Scientist: The target is a putative quinol monooxygenase from Shimia, possibly just one domain of it: MRETVVVSFSTDERDADHVASALKTLAARARNMPGCVSYAATTVEDDPSEFHIRQKWDNATSWTEYLNSEAHFDFQIAVFGMLSDLTISKQAPLRSSRTLCLALAS

The starting nanobody, numbered sequentially along its chain, is: QVQLQESGGGLVQAGDSLRLSCAASGRTDGINIMGWFRQAPGKEREFVAGINWSSGRTHYADFVKGRFTISRDNVKNTVYLQMNSLKPEDTAVYYCAAKVLVPSGGEARLISYWGQGTQVTVSS

Computed backbone of the complex, before any changes:
Amino acid sequence: MRETVVVSFSTDERDADHVASALKTLAARARNMPGCVSYAATTVEDDPSEFHIRQKWDNATSWTEYLNSEAHFDFQIAVFGMLSDLTISKQAPLRSSRTLCLALAS
Amino acid sequence: QVQLQESGGGLVQAGDSLRLSCAASGRTDGINIMGWFRQAPGKEREFVAGINWSSGRTHYADFVKGRFTISRDNVKNTVYLQMNSLKPEDTAVYYCAAKVLVPSGGEARLISYWGQGTQVTVSS
């Protein structure tokens, strides 16, 4: 089953360019990893210090291999101590159409 | 929720060796990375060495590579820094640091924790 994962964090303003650069390197490496369907890193409009990374992986195993990878480790070392409020959220699809249709038809 | 306790600092002569330890306690089952930073008087804190907790892979700052070795004991949740061929410019407060994955409601957080530091002084 595909995994959709959103990672969010912020930085101090003076670290934002460094973190963005390190994140571009991470994204390029991650896109080449087995099981990576997509990997997109963005900042919030008008706030280059707030980052969002939307990832899709073929399955939970591929995502776990990414977390333990050299690419992920090198990124975390490069930005160590610079990230605030880092969250990892797994996204689920909306409930199945059959179940949802029954609830709405009532 | 994670406590980091450093030990092993002290006053030594140039050329001596010293071994730092840092024990993690509390909610430790999410440890992702542990490592060492240092801060000399009048300078910014700088990375020294780090270890990926699950794989054991290490990374060293260029200036200490070859003289220092980081290692871990998974059972004791302890990271070590073996410091050989110490120089006066290695004089600093050494800080243990950890990144810990912590569940929080429907999400996880990756939180940084710091020890209080241990002084290493290398005299000529």

Colleague: All the structures and outcomes here are model predictions, with no experimental test behind them.

Scientist: What happens when the nanobody takes I51V in CDR2 and L110Q in CDR3?

Colleague: That mutant is predicted to bind worse, so the starting design remains the baseline. Either residue at 51 only grazes target F73, and Q110 keeps leucine's packing and backbone hydrogen bond with target L86. Elsewhere, binder R57 loses its packing and salt bridge with target E70. That may contribute, but neither swap can be singled out.

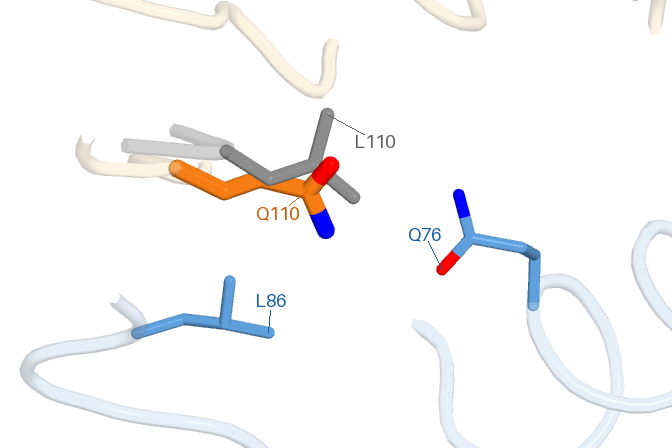
L110Q near target Q76 and L86, with the old side chain gray, the new one orange and target residues blue. Dashes in these pictures mark polar contacts in a single prediction; a bond that most other predictions lack is treated as absent in the text.

Scientist: What about G50R, I51T and S54R in CDR2, with L101F in CDR3?

Colleague: A large predicted loss, with no reliable placement on the target. In the baseline, binder G50 lies close to target F73 and I77, and binder S54 hydrogen-bonds to target N68. A long, charged arginine could crowd that hydrophobic patch, though with several swaps and no trustworthy structure, this is a guess.

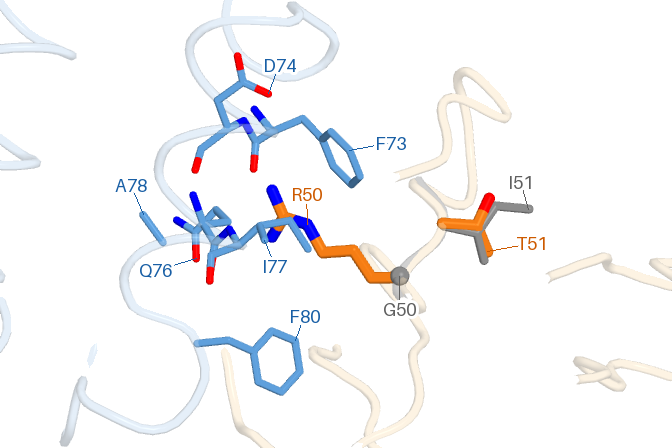
G50R and I51T laid onto the baseline pose, near target F73, I77 and F80.

Scientist: And G50N together with R109L in CDR3?

Colleague: It is predicted to bind far worse, again without a dependable pose. The baseline's R109 rests against target T87, but we cannot tell whether leucine would. Both this mutant and the previous one replace binder G50, which hints that there is little room for a side chain there.

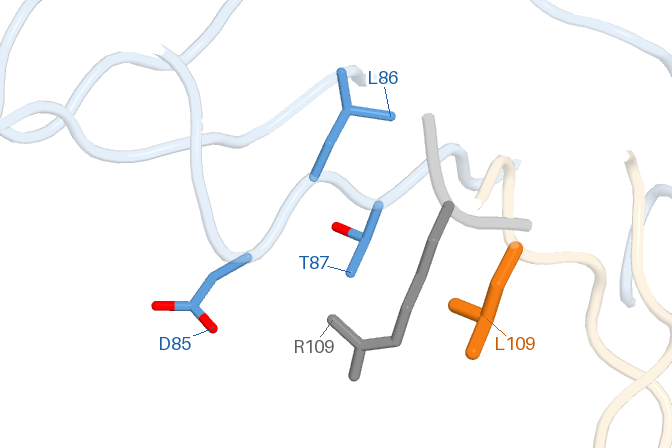
R109L beside target D85, L86 and T87.

Scientist: How do A98S and L110V, both in CDR3, fare?

Colleague: They bring a predicted loss. Serine at 98 brushes target F80 much as alanine does. V110 retains the backbone bond and packing with target L86 and adds packing against target I88, so the contacts don't explain the decline.

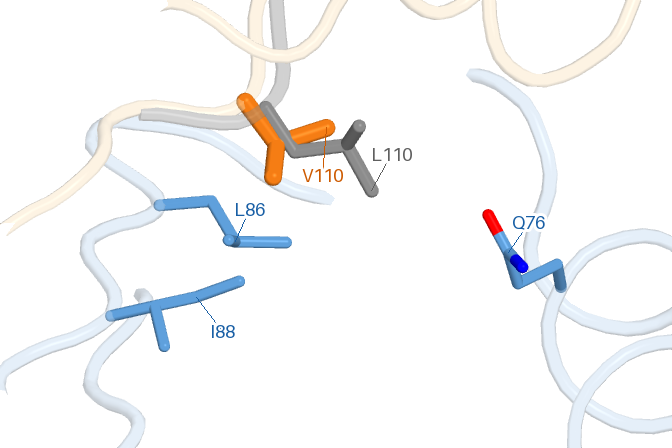
L110V with target Q76, L86 and I88.

Scientist: Next come N32T in CDR1, N52D in CDR2, and K99T and L110Q in CDR3.

Colleague: This mutant is predicted to bind better and becomes the baseline. Binder Q110 holds on to target L86 and now hydrogen-bonds to target Q76, which leucine's side chain cannot do. T99 only skims target Q76 and F80, whereas lysine packed against F80, so a charge is removed from beside a hydrophobic ring. D52 meets target F73 as asparagine did, and T32 gives up a faint contact with target H72. L110Q was also in the first mutant, so the other swaps or the combination probably matter.

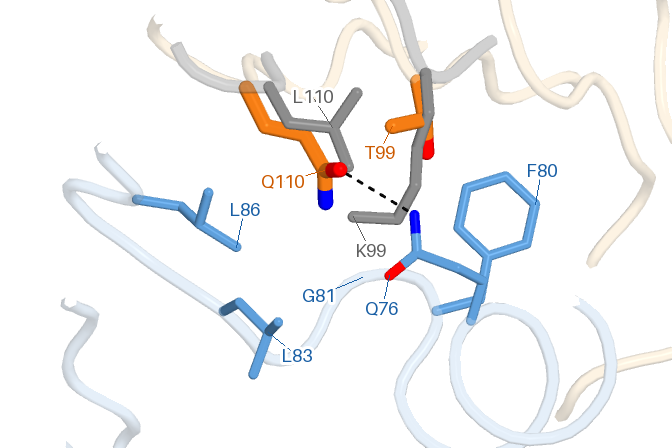
L110Q and K99T near target Q76, F80 and L86.

Scientist: What does I33L in CDR1 do by itself?

Colleague: It gives a predicted gain and is carried into the baseline. Isoleucine packs against target F73, Q76 and F80, and leucine keeps those while also reaching I77. The side chains are equal in size, but leucine branches farther from the backbone, which seems to fit this face of the target's helix more closely.

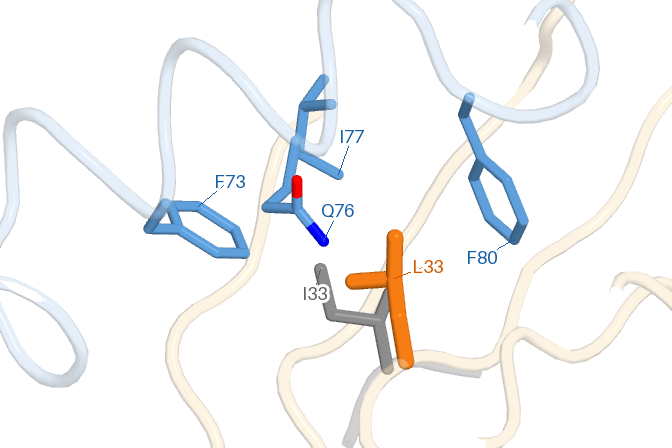
I33L against target F73, Q76, I77 and F80.

Scientist: And D29F, also in CDR1?

Colleague: Predicted binding is essentially unchanged, and the baseline stays. Neither aspartate nor phenylalanine makes a lasting contact with the target, so the ring apparently has nothing to bury itself against. Binder L33 slips off target I77 and binder Q110 loses its bond to target Q76, without an evident cost.

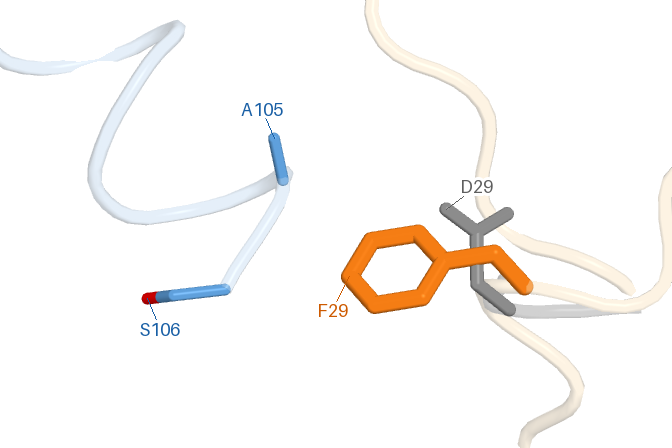
D29F with target A105 and S106, the baseline binder laid onto the mutant's pose.

Scientist: Suppose we combine G35K in CDR1 with T99N, L101Q and S112F in CDR3.

Colleague: The predicted loss is large, and the binder's position becomes uncertain. The original residues all touch the target lightly: binder G35 and T99 at F80, L101 at I88, and S112 at G81. Putting a long, charged lysine beside target F80 is a plausible problem, but the swaps cannot be separated.

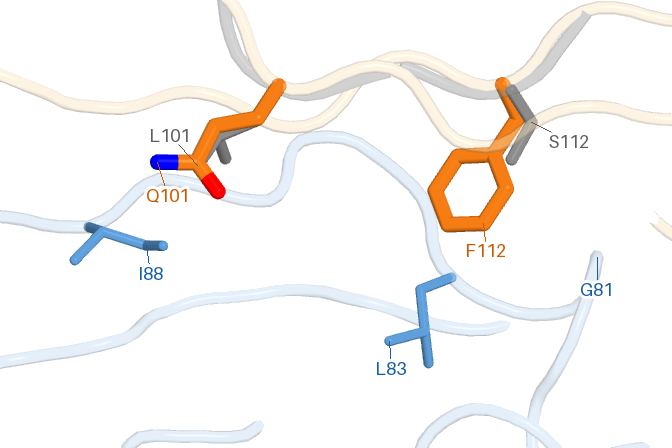
S112F and L101Q laid onto the baseline pose, near target G81, L83 and I88.

Scientist: How about L33V in CDR1 with L101Y in CDR3?

Colleague: The pair is predicted to bind worse. Valine still meets target Q76 and F80 but no longer packs against F73 or I77, while Y101 settles against target I88, which leucine only grazed. Binder F47 also loses target F80, and binder Q110 its bond to target Q76. The shorter valine probably covers the helix less well, consistent with the I33L result.

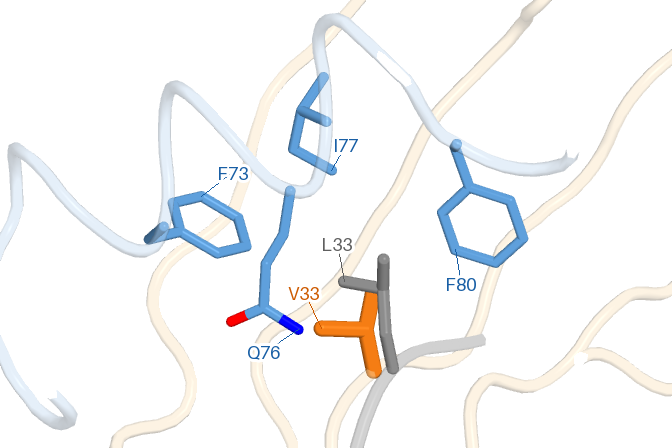
L33V with target F73, Q76, I77 and F80.

Scientist: What comes of I51Y alone, in CDR2?

Colleague: A predicted loss. Tyrosine has the same marginal contact with target F73 as isoleucine, so the interface offers no explanation. This position usually points into a nanobody's own core, where a bulky ring might disturb the support for CDR2.

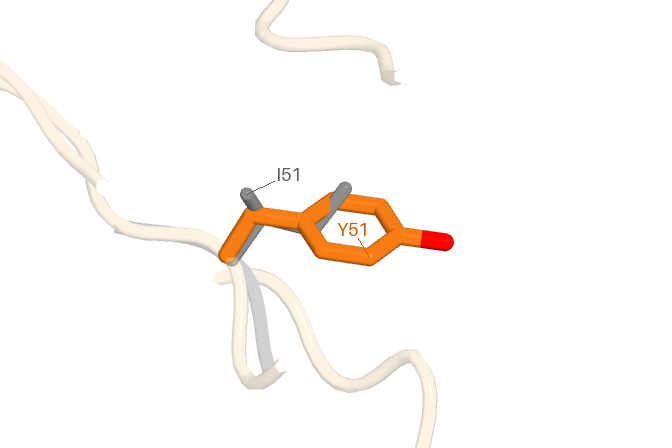
I51Y, the baseline binder laid onto the mutant's pose, with no target residue close enough to draw.

Scientist: Then A97K and R109S, both in CDR3?

Colleague: That mutant is predicted to bind much worse, and no convincing complex emerges. In the baseline, binder A97 packs against target F80 and binder R109 against target T87. Lysine would put bulk and charge where a methyl group meets an aromatic ring, while serine might be too short for T87. Either could contribute.

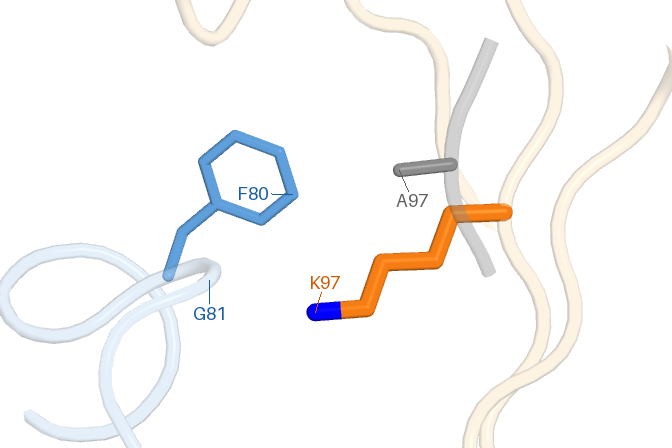
A97K beside target F80 and G81.

Scientist: What if the only swap is G35D in CDR1?

Colleague: On its own it causes a large predicted loss. Glycine sits just next to target F80, and aspartate brushes F73, I77 and F80, none of which can pair with its charge. The surrounding packing shifts: binder L33 loses target I77 and F80, and binder F47 trades F80 for F73. Binder F37 picks up target I77 and binder S112 picks up F80, but these don't compensate. Glycine likely leaves the space this hydrophobic patch needs, which would also fit the mutant containing G35K.

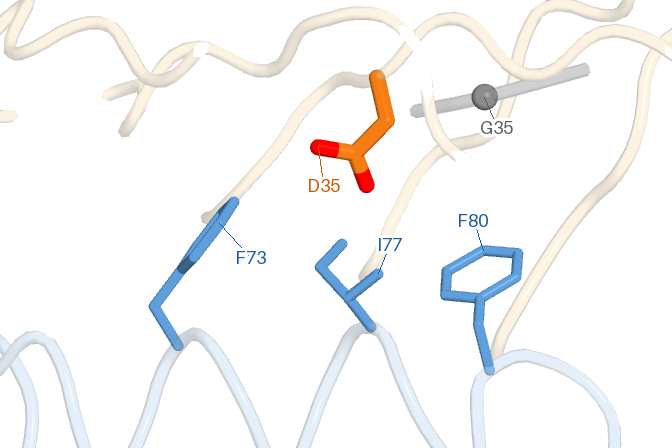
G35D near target F73, I77 and F80.

Scientist: Consider L33V in CDR1, G50Q in CDR2, and E107D and S112W in CDR3.

Colleague: Predicted binding is far worse, with no pose to rely on. In the baseline, binder E107 packs against and hydrogen-bonds to target S89, which a shorter aspartate might not reach. The mutant also shortens binder L33, adds bulk near target G81, and fills the space at binder G50 beside target I77. Every mutant replacing that glycine has fared badly, though always with other swaps present.

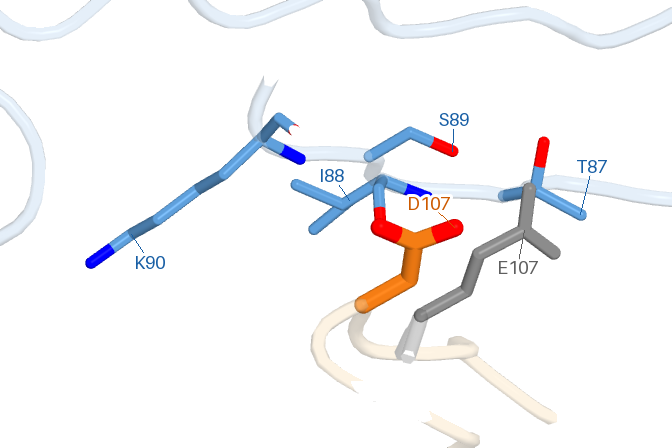
E107D laid onto the baseline pose, beside target T87, I88, S89 and K90.

Scientist: What do A108G and R109S do in CDR3?

Colleague: They are predicted to weaken binding. G108 keeps the backbone hydrogen bond to target I88, but S109 only skims target L86 and T87, where arginine packed against T87. Binder E107 also loses its bond to target S89. A more flexible glycine and a shorter neighbor may together loosen this stretch against the target's strand.

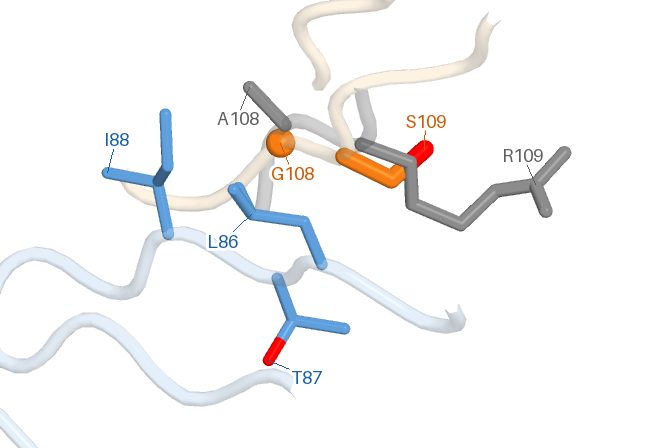
A108G and R109S along target L86, T87 and I88.

Scientist: And A108S with S112L, in the same loop?

Colleague: The result is a predicted gain, and both swaps join the baseline. S108 preserves the backbone bond to target I88. L112 packs against target G81, which serine hardly reached, and binder T99 now rests on target F80. Glycine leaves its backbone exposed, so covering it with leucine may be what helps, although neither swap appears alone. Binder Q110 loses its bond to target Q76, suggesting that bond is dispensable.

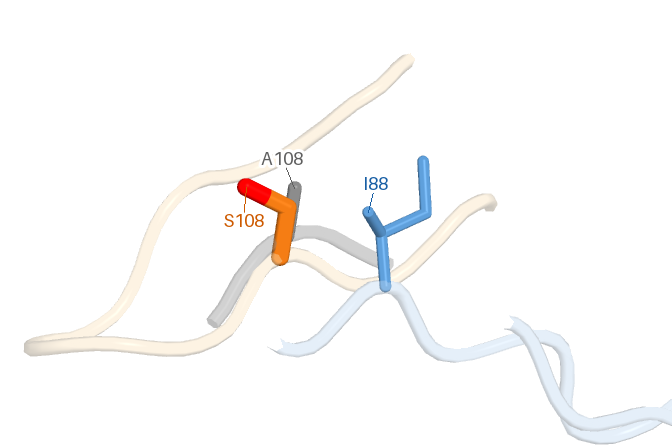
A108S beside target I88.

Scientist: What about D52L, R57N and T58Y in CDR2, with G106W in CDR3?

Colleague: This mutant is predicted to bind far worse. Binder R57 hydrogen-bonds to the backbone of target N68 and packs against E70 and F73, whereas asparagine keeps only F73. Binder L33 loses that ring too. L52 still packs against it, Y58 grazes it as threonine did, and W106 retains the backbone bond to target K90. Losing arginine's reach is a reasonable suspect, but it isn't isolated.

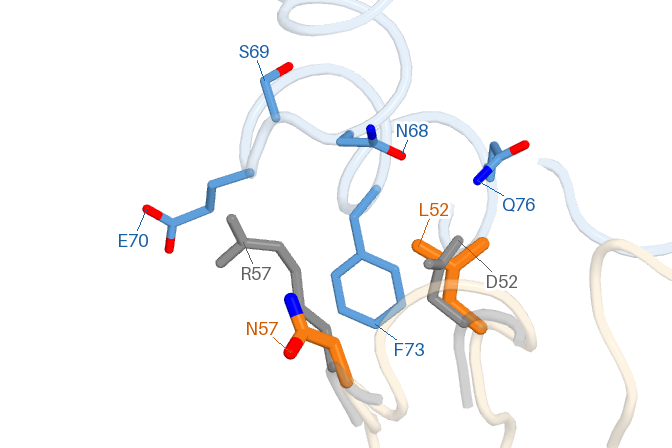
R57N and D52L near target N68, E70 and F73.

Scientist: Which design comes out best overall?

Colleague: The baseline carrying N32T, I33L, N52D, K99T, A108S, L110Q and S112L. It has a confidently modelled interface and is predicted to bind far better than the start. Its sequence is: QVQLQESGGGLVQAGDSLRLSCAASGRTDGITLMGWFRQAPGKEREFVAGIDWSSGRTHYADFVKGRFTISRDNVKNTVYLQMNSLKPEDTAVYYCAATVLVPSGGESRQILYWGQGTQVTVSS

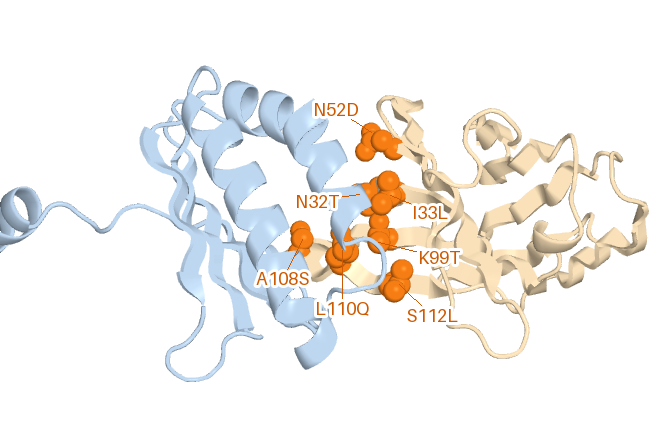
The final complex, with the target pale blue, the binder pale orange and side chains that differ from the start as orange spheres.

Scientist: So what does this target want from a binder?

Colleague: The predictions favor close, largely hydrophobic cover over target F73, I77 and F80. Binder L33, F37, F47, H59, A97 and T99 provide it, with leucine preferred to isoleucine at 33, and binder L112 extends it to target G81. At the edges, the long, charged binder R57 reaches target N68 and E70, and binder E44 forms a salt bridge with target R14.

They also favor CDR3 lying along target L86 to K90, held by backbone hydrogen bonds from binder G106, S108 and Q110. Between those, the long side chains of binder E107 and R109 meet target S89 and T87.

Above all, the predictions argue against charge at binder G35 and against swapping I51 for tyrosine. Less certainly, since these swaps came in groups, they favor keeping binder G50 and A97 small and avoiding shorter side chains at 33, 57 and 109.